The target, large ribosomal subunit protein eL22 from Plasmodiophoridae: MAVTKRKTEKVPAGKKSAVKLSINCEVPVADGIFDMAAFETYLNERIKINGKTGVLGDNVVLSRDGKAVNVQCNIQFSKRYLKYLTQKFLKKHQLRDYIRVIADTKTSYKLKYFSIEKKEDEGK

The starting binder, a nanobody: QVQLQESGGGLVQAGGSLRLSCAASGSDIRRFIATWYRQAPGKQREWVATMLPNGRLFYASSVEGRFTLSRDNAKNTVYLQMNSLKPEDTAVYYCNLRRGDNNYWGQGTQVTVSS

The predicted pose of the binder on its target:
Amino acid sequence: MAVTKRKTEKVPAGKKSAVKLSINCEVPVADGIFDMAAFETYLNERIKINGKTGVLGDNVVLSRDGKAVNVQCNIQFSKRYLKYLTQKFLKKHQLRDYIRVIADTKTSYKLKYFSIEKKEDEGK
Amino acid sequence: QVQLQESGGGLVQAGGSLRLSCAASGSDIRRFIATWYRQAPGKQREWVATMLPNGRLFYASSVEGRFTLSRDNAKNTVYLQMNSLKPEDTAVYYCNLRRGDNNYWGQGTQVTVSS
Repeated sequence: MAVTKRKTEKVPAGKKSAVKLSINCEVPVADGIFDMAAFETYLNERIKINGKTGVLGDNVVLSRDGKAVNVQCNIQFSKRYLKYLTQKFLKKHQLRDYIRVIADTKTSYKLKYFSIEKKEDEGK
Repeated sequence: QVQLQESGGGLVQAGGSLRLSCAASGSDIRRFIATWYRQAPGKQREWVATMLPNGRLFYASSVEGRFTLSRDNAKNTVYLQMNSLKPEDTAVYYCNLRRGDNNYWGQGTQVTVSS
């Protein structure tokens, strides 16, 4: 029997993923409630590389373009991880009840306001 | 629909005070993020102050300590108390109410601060 059964889920380890992600913060920045510098600092401190925070090096480059934050990555860094960190930042700054992180393109998010009477959605 | 009317502007000497009002009709102001902007002739619109629905306040550094944002829910009105006015505060002041993608503006009220 030809055992050509390769472990098909064995993708080569260490394959680099050159990805550029962004979050458009224009709306809450224009209303003075979202601090871009604080957000960039938060991302720089909280992004994990190999399980460790605060050590971005050349693997993840943060930048601002107008009122958006860009994340340029040479390593695996998911769009969903960026959303998670952004939501945590919003919660830390007590903005989670007012601002949602909404997908804009395949590689970007934007911040938008909630309706005021919206109750906490238990997630479902 | 939601309509806003700004009032309370006028001519005042430097060091004086004015209180601007933003009276809303068509919806309860507590449902909105309320923001004041200002625009001087030939300049871009500048953010001044924001109130979240829960009452939390934010001020531009240029006005913090001099301006106070408040609201009267019974009158459905947002106020901007402006103290220690400077000639640099001269502008048309606009009230904005925002909820989700909806964005409502008044027609503005002129504030002129003479030296």

Residues are numbered sequentially along each chain, not by an antibody scheme. All structures and binding outcomes were computed, not measured.

The site began around the target's helical A30 and D31 and the following loop, G32 and I33, which met the binder's framework and CDR2. CDR2 also reached target H93 and Y98, while CDR1 and CDR3 faced the strand and loop from target K112 to E117. Each design was made from, and compared with, the best so far, called the template.

## Design 1: L52Y

With L52Y, predicted binding suffered badly. The binder's L52, in CDR2, had packed against target I33 and Y98, but with tyrosine no reliable pose emerged. The larger ring probably did not fit between them.

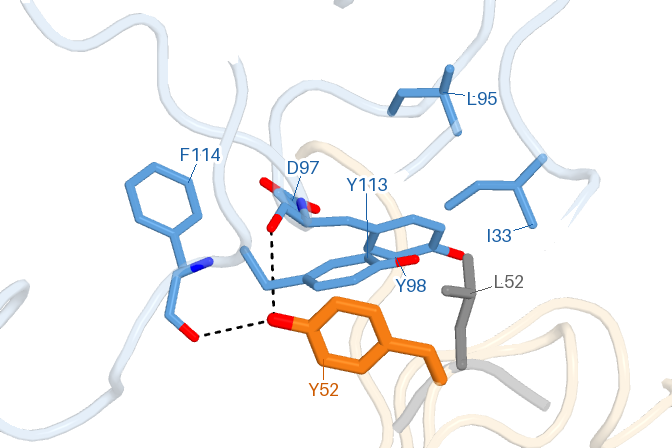
L52Y near target I33 and Y98, with the old side chain gray, the new one orange and target residues blue. Dashes in these pictures mark polar contacts in a single prediction; the text follows the consensus of the predictions, so the two can differ.

## Design 2: T50Y+R56T

T50Y+R56T was likely a major setback. In CDR2, T50 had hydrogen-bonded to the backbone of target D31 and packed on target I33, while R56 bonded to the backbone of target H93. The variant could not be placed with confidence. Crowding by tyrosine or the short reach of threonine could each have been responsible.

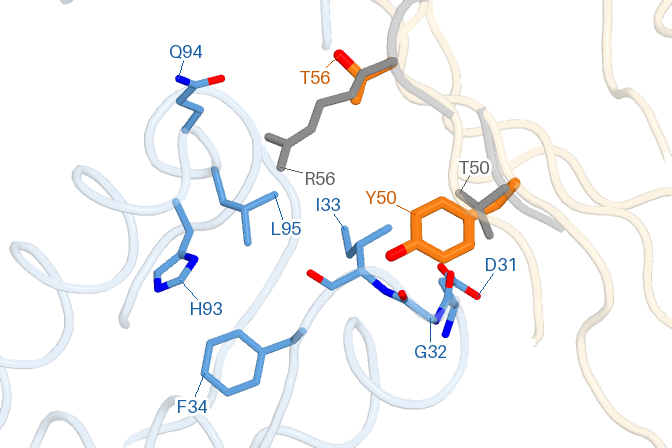
T50Y+R56T laid onto the earlier pose, near target D31, I33 and H93.

## Design 3: T35N

The T35N binder was predicted to underperform the template. T35, in CDR1, had only grazed target D31. Asparagine packed against that aspartate, as the binder's R98 now did too, so the added contact did not explain the decline.

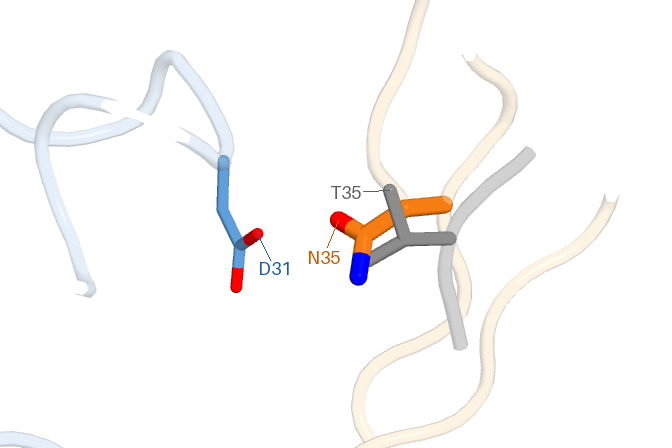
T35N beside target D31.

## Design 4: R98L

With R98L, the modelled association deteriorated. The binder's R98, in CDR3, had formed a salt bridge with target D31 and packed on target V27 and Y113. Leucine kept only Y113, suggesting that hydrophobic packing could not replace a positive charge beside the aspartate.

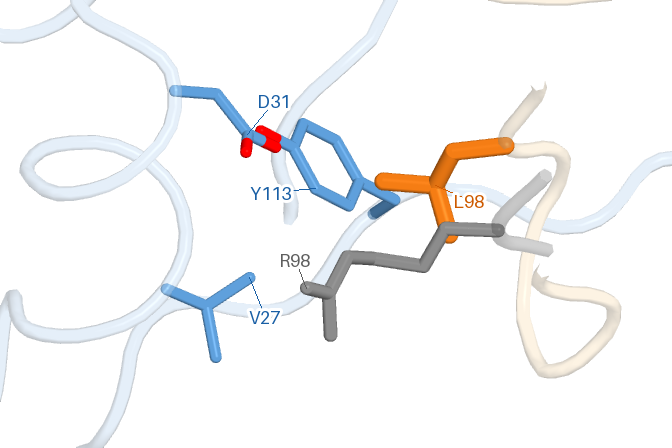
R98L with target V27, D31 and Y113.

## Design 5: R31I+R56G

For R31I+R56G, predicted binding suffered. The salt bridge from R31, in CDR1, to target E117 disappeared, as did the hydrogen bond from R56 to the target H93 backbone. Neither replacement made a steady contact, and the binder's D101 also lost its salt bridge to target K112. The cost could not be assigned to either swap.

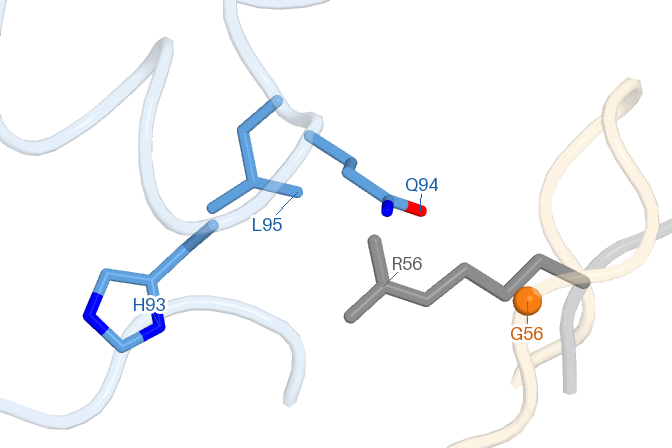
R56G near target H93, Q94 and L95.

## Design 6: R31L

R31L was likely an improvement, and it became the template. Leucine gave up the salt bridge to target E117 and merely brushed target I116 and K118, but the binder's R99 gained a hydrogen bond to the I116 backbone. An exposed salt bridge is often worth little, and removing this one may have let the target loop settle against CDR3.

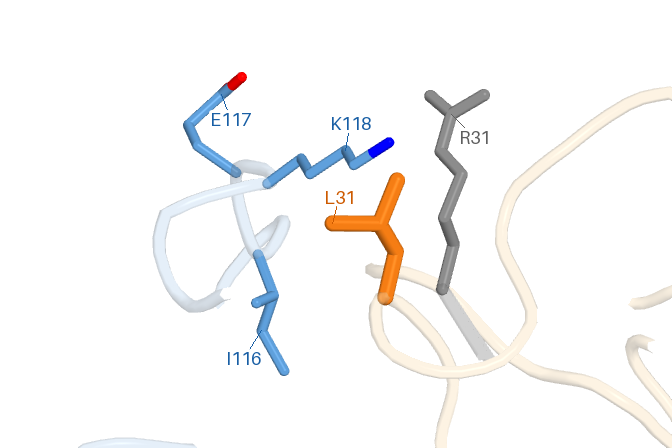
R31L beside target I116, E117 and K118.

## Design 7: L52F

The L52F binder fell far below the template in predicted binding. Leucine's packing on target I33 and Y98 again gave way to an unreliable pose. Phenylalanine lacks tyrosine's hydroxyl, so the shared problem was probably the bulk or flat shape of the ring.

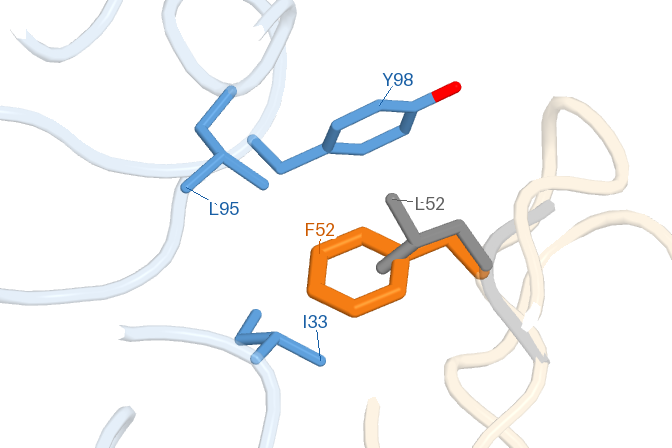
L52F laid onto the earlier pose, among target I33, L95 and Y98.

## Design 8: R56I

With R56I, the modelled association deteriorated sharply. Isoleucine packed on target Q94, but its side chain could not replace arginine's hydrogen bond to the target H93 backbone. The pose shifted, and the binder's P53 and R99 lost their contacts with target I116. This isolated swap suggested that R56 helped set the orientation of the whole binder.

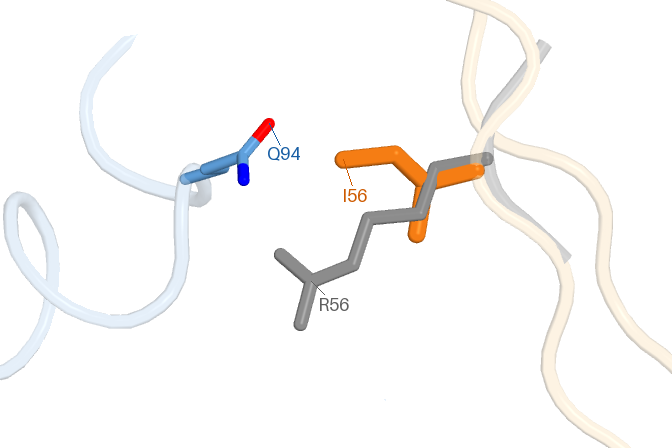
R56I near target Q94, with the old binder laid onto the new pose.

## Design 9: G100N

As for G100N, predicted binding weakened. G100, in CDR3, had lain lightly against target Y113, F114 and S115. Asparagine packed on F114 and S115, but the neighbouring binder R99 lost its bond to the target I116 backbone. Glycine's small size and flexibility probably allowed a more useful approach.

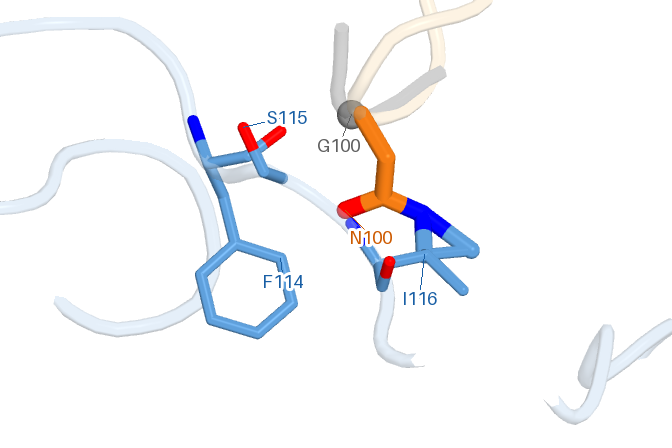
G100N near target F114, S115 and I116, with the old binder laid onto the new pose.

## Design 10: L31M+P53A

L31M+P53A was likely a setback. Methionine traded leucine's light contact with target I116 and K118 for a glancing one with E117. In CDR2, alanine kept proline's packing on target Y98 but not on I116, and the binder's R99 lost its backbone bond there too. The looser hold on I116 was a plausible cause, though neither swap was tested alone.

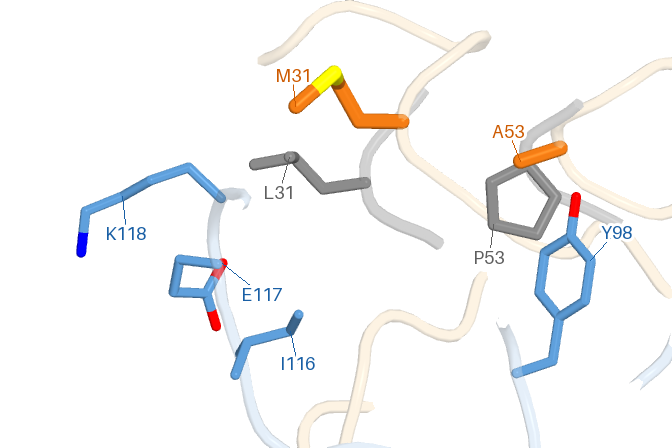
L31M+P53A with target Y98, I116, E117 and K118.

## Design 11: F32N+R99N

The F32N+R99N binder was predicted to outperform the template and replaced it. Position 32, in CDR1, made no steady target contact with either side chain. At 99, asparagine dropped the salt bridge arginine had by then formed with target E117, kept the hydrogen bond to the I116 backbone and added packing on I116. A compact polar residue may have suited that loop, but an indirect contribution from F32N could not be excluded.

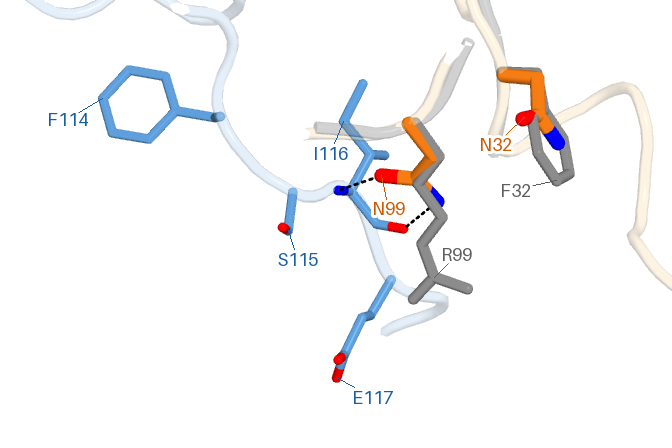
F32N+R99N near target S115, I116 and E117.

## Design 12: R98K

With R98K, the modelled association improved, and the swap was carried forward. Lysine made the same salt bridge to target D31 and the same packing on target Y113, so the contacts did not explain the gain. Its slimmer charged tip may simply have fitted better.

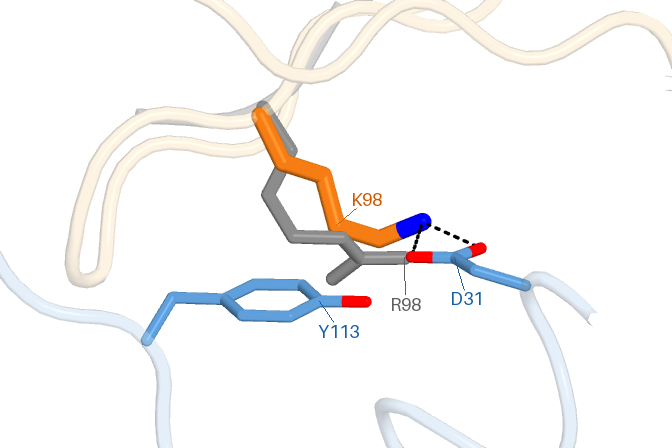
R98K with target D31 and Y113.

## Design 13: L31Y+T35K

In the case of L31Y+T35K, predicted binding suffered greatly. L31 by now packed on target I116, E117 and K118, and tyrosine did likewise. K35 replaced threonine's faint contact with packing and a salt bridge to target D31, yet the binder's G100 lost a main-chain hydrogen bond with target F114. Either larger side chain might have displaced CDR3, and K35 may also have competed with the binder's K98 for the aspartate.

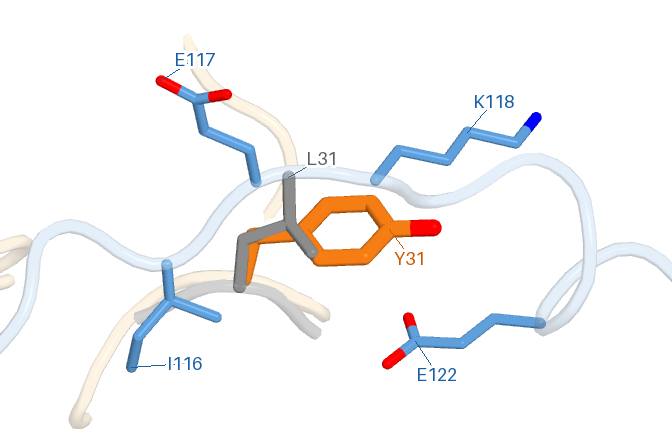
L31Y beside target I116, E117 and K118.

## Design 14: F58Y

F58Y was likely a wash, and the template stayed. Both rings packed on target I33 from CDR2, so the hydroxyl appeared to be tolerated. The binder's R56 gained a hydrogen bond to target Q94 without a clear predicted benefit.

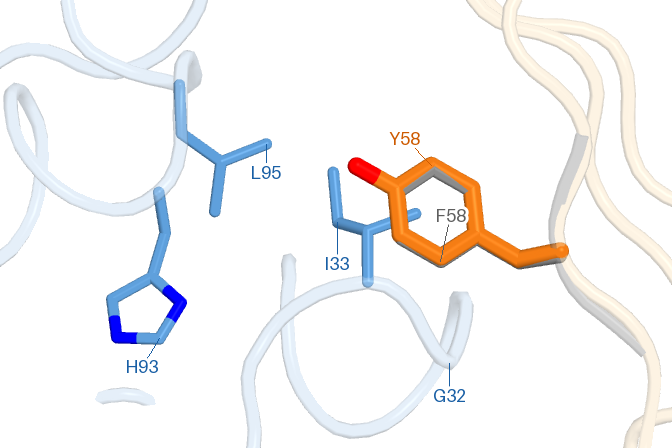
F58Y near target G32, I33 and H93.

## Design 15: K98H

The K98H binder fell short of the template in predicted binding. Histidine still packed on target Y113 but offered D31 a hydrogen bond in place of a salt bridge. Contacts also rearranged: the binder's L31 and N99 stopped packing on target I116 while its I33 started, N99 switched to a main-chain bond with I116, and D101 bonded to target S115. As with leucine, the missing charge was the likeliest cause, since histidine is mostly neutral.

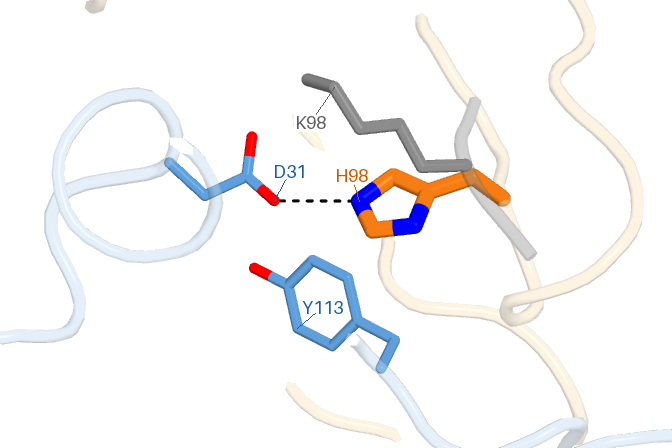
K98H with target D31 and Y113.

## Design 16: N99E

With N99E, the modelled association deteriorated. Asparagine's hydrogen bond and packing at target I116 vanished, glutamate found no steady partner, and the binder's L31 also came off I116. Unlike arginine and asparagine, glutamate has no side-chain donor for a backbone carbonyl, and target E117 may have repelled it.

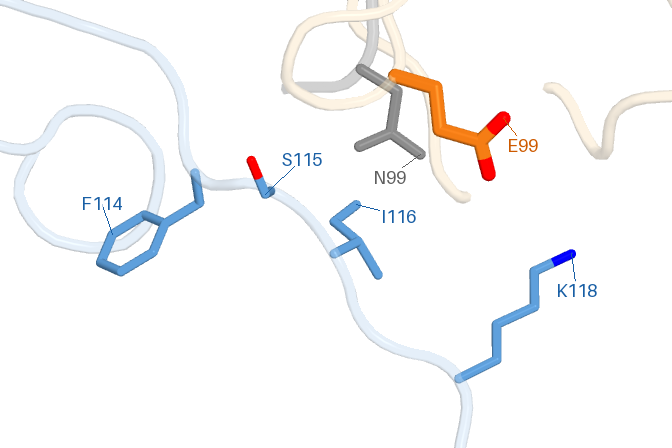
N99E near target S115, I116 and K118.

## The final design and what the target wanted

The best design carried R31L+F32N+R98K+R99N and was predicted to bind far better than the start, with a confidently modelled interface: QVQLQESGGGLVQAGGSLRLSCAASGSDIRLNIATWYRQAPGKQREWVATMLPNGRLFYASSVEGRFTLSRDNAKNTVYLQMNSLKPEDTAVYYCNLKNGDNNYWGQGTQVTVSS

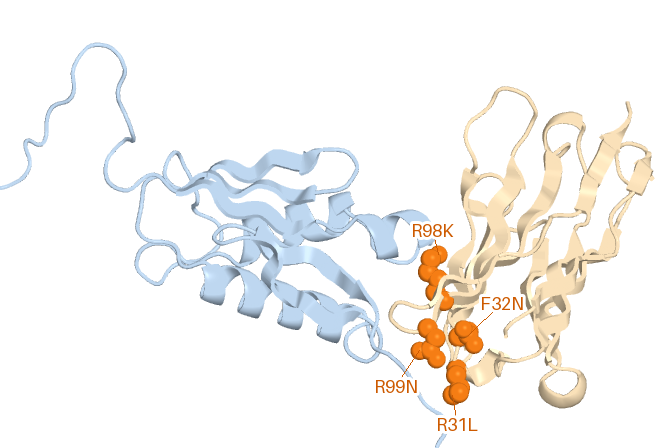
The final complex, with the target pale blue, the binder pale orange and side chains that differ from the start as orange spheres.

The predictions favored a positive charge at binder position 98, facing target D31 and Y113, with lysine ahead of arginine and both ahead of the uncharged residues tried. The binder's Y37, W47 and T50 also hydrogen-bonded to D31, though none was varied alone. In CDR2, the preference was for leucine at 52, against target I33 and Y98, and arginine at 56, reaching the H93 backbone. Position 58 accepted phenylalanine or tyrosine, and P53 and N54 remained against target Y98.

Along target K112 to K118, the predictions favored packing and backbone hydrogen bonds over salt bridges to E117. That meant leucine at binder position 31, asparagine at 99 (introduced together with N32) and glycine at 100, with D101 paired to target K112. They argued against aromatic rings at 52, losing arginine at 56, an acid at 99, and larger side chains at 35 or 100, even when these added contacts.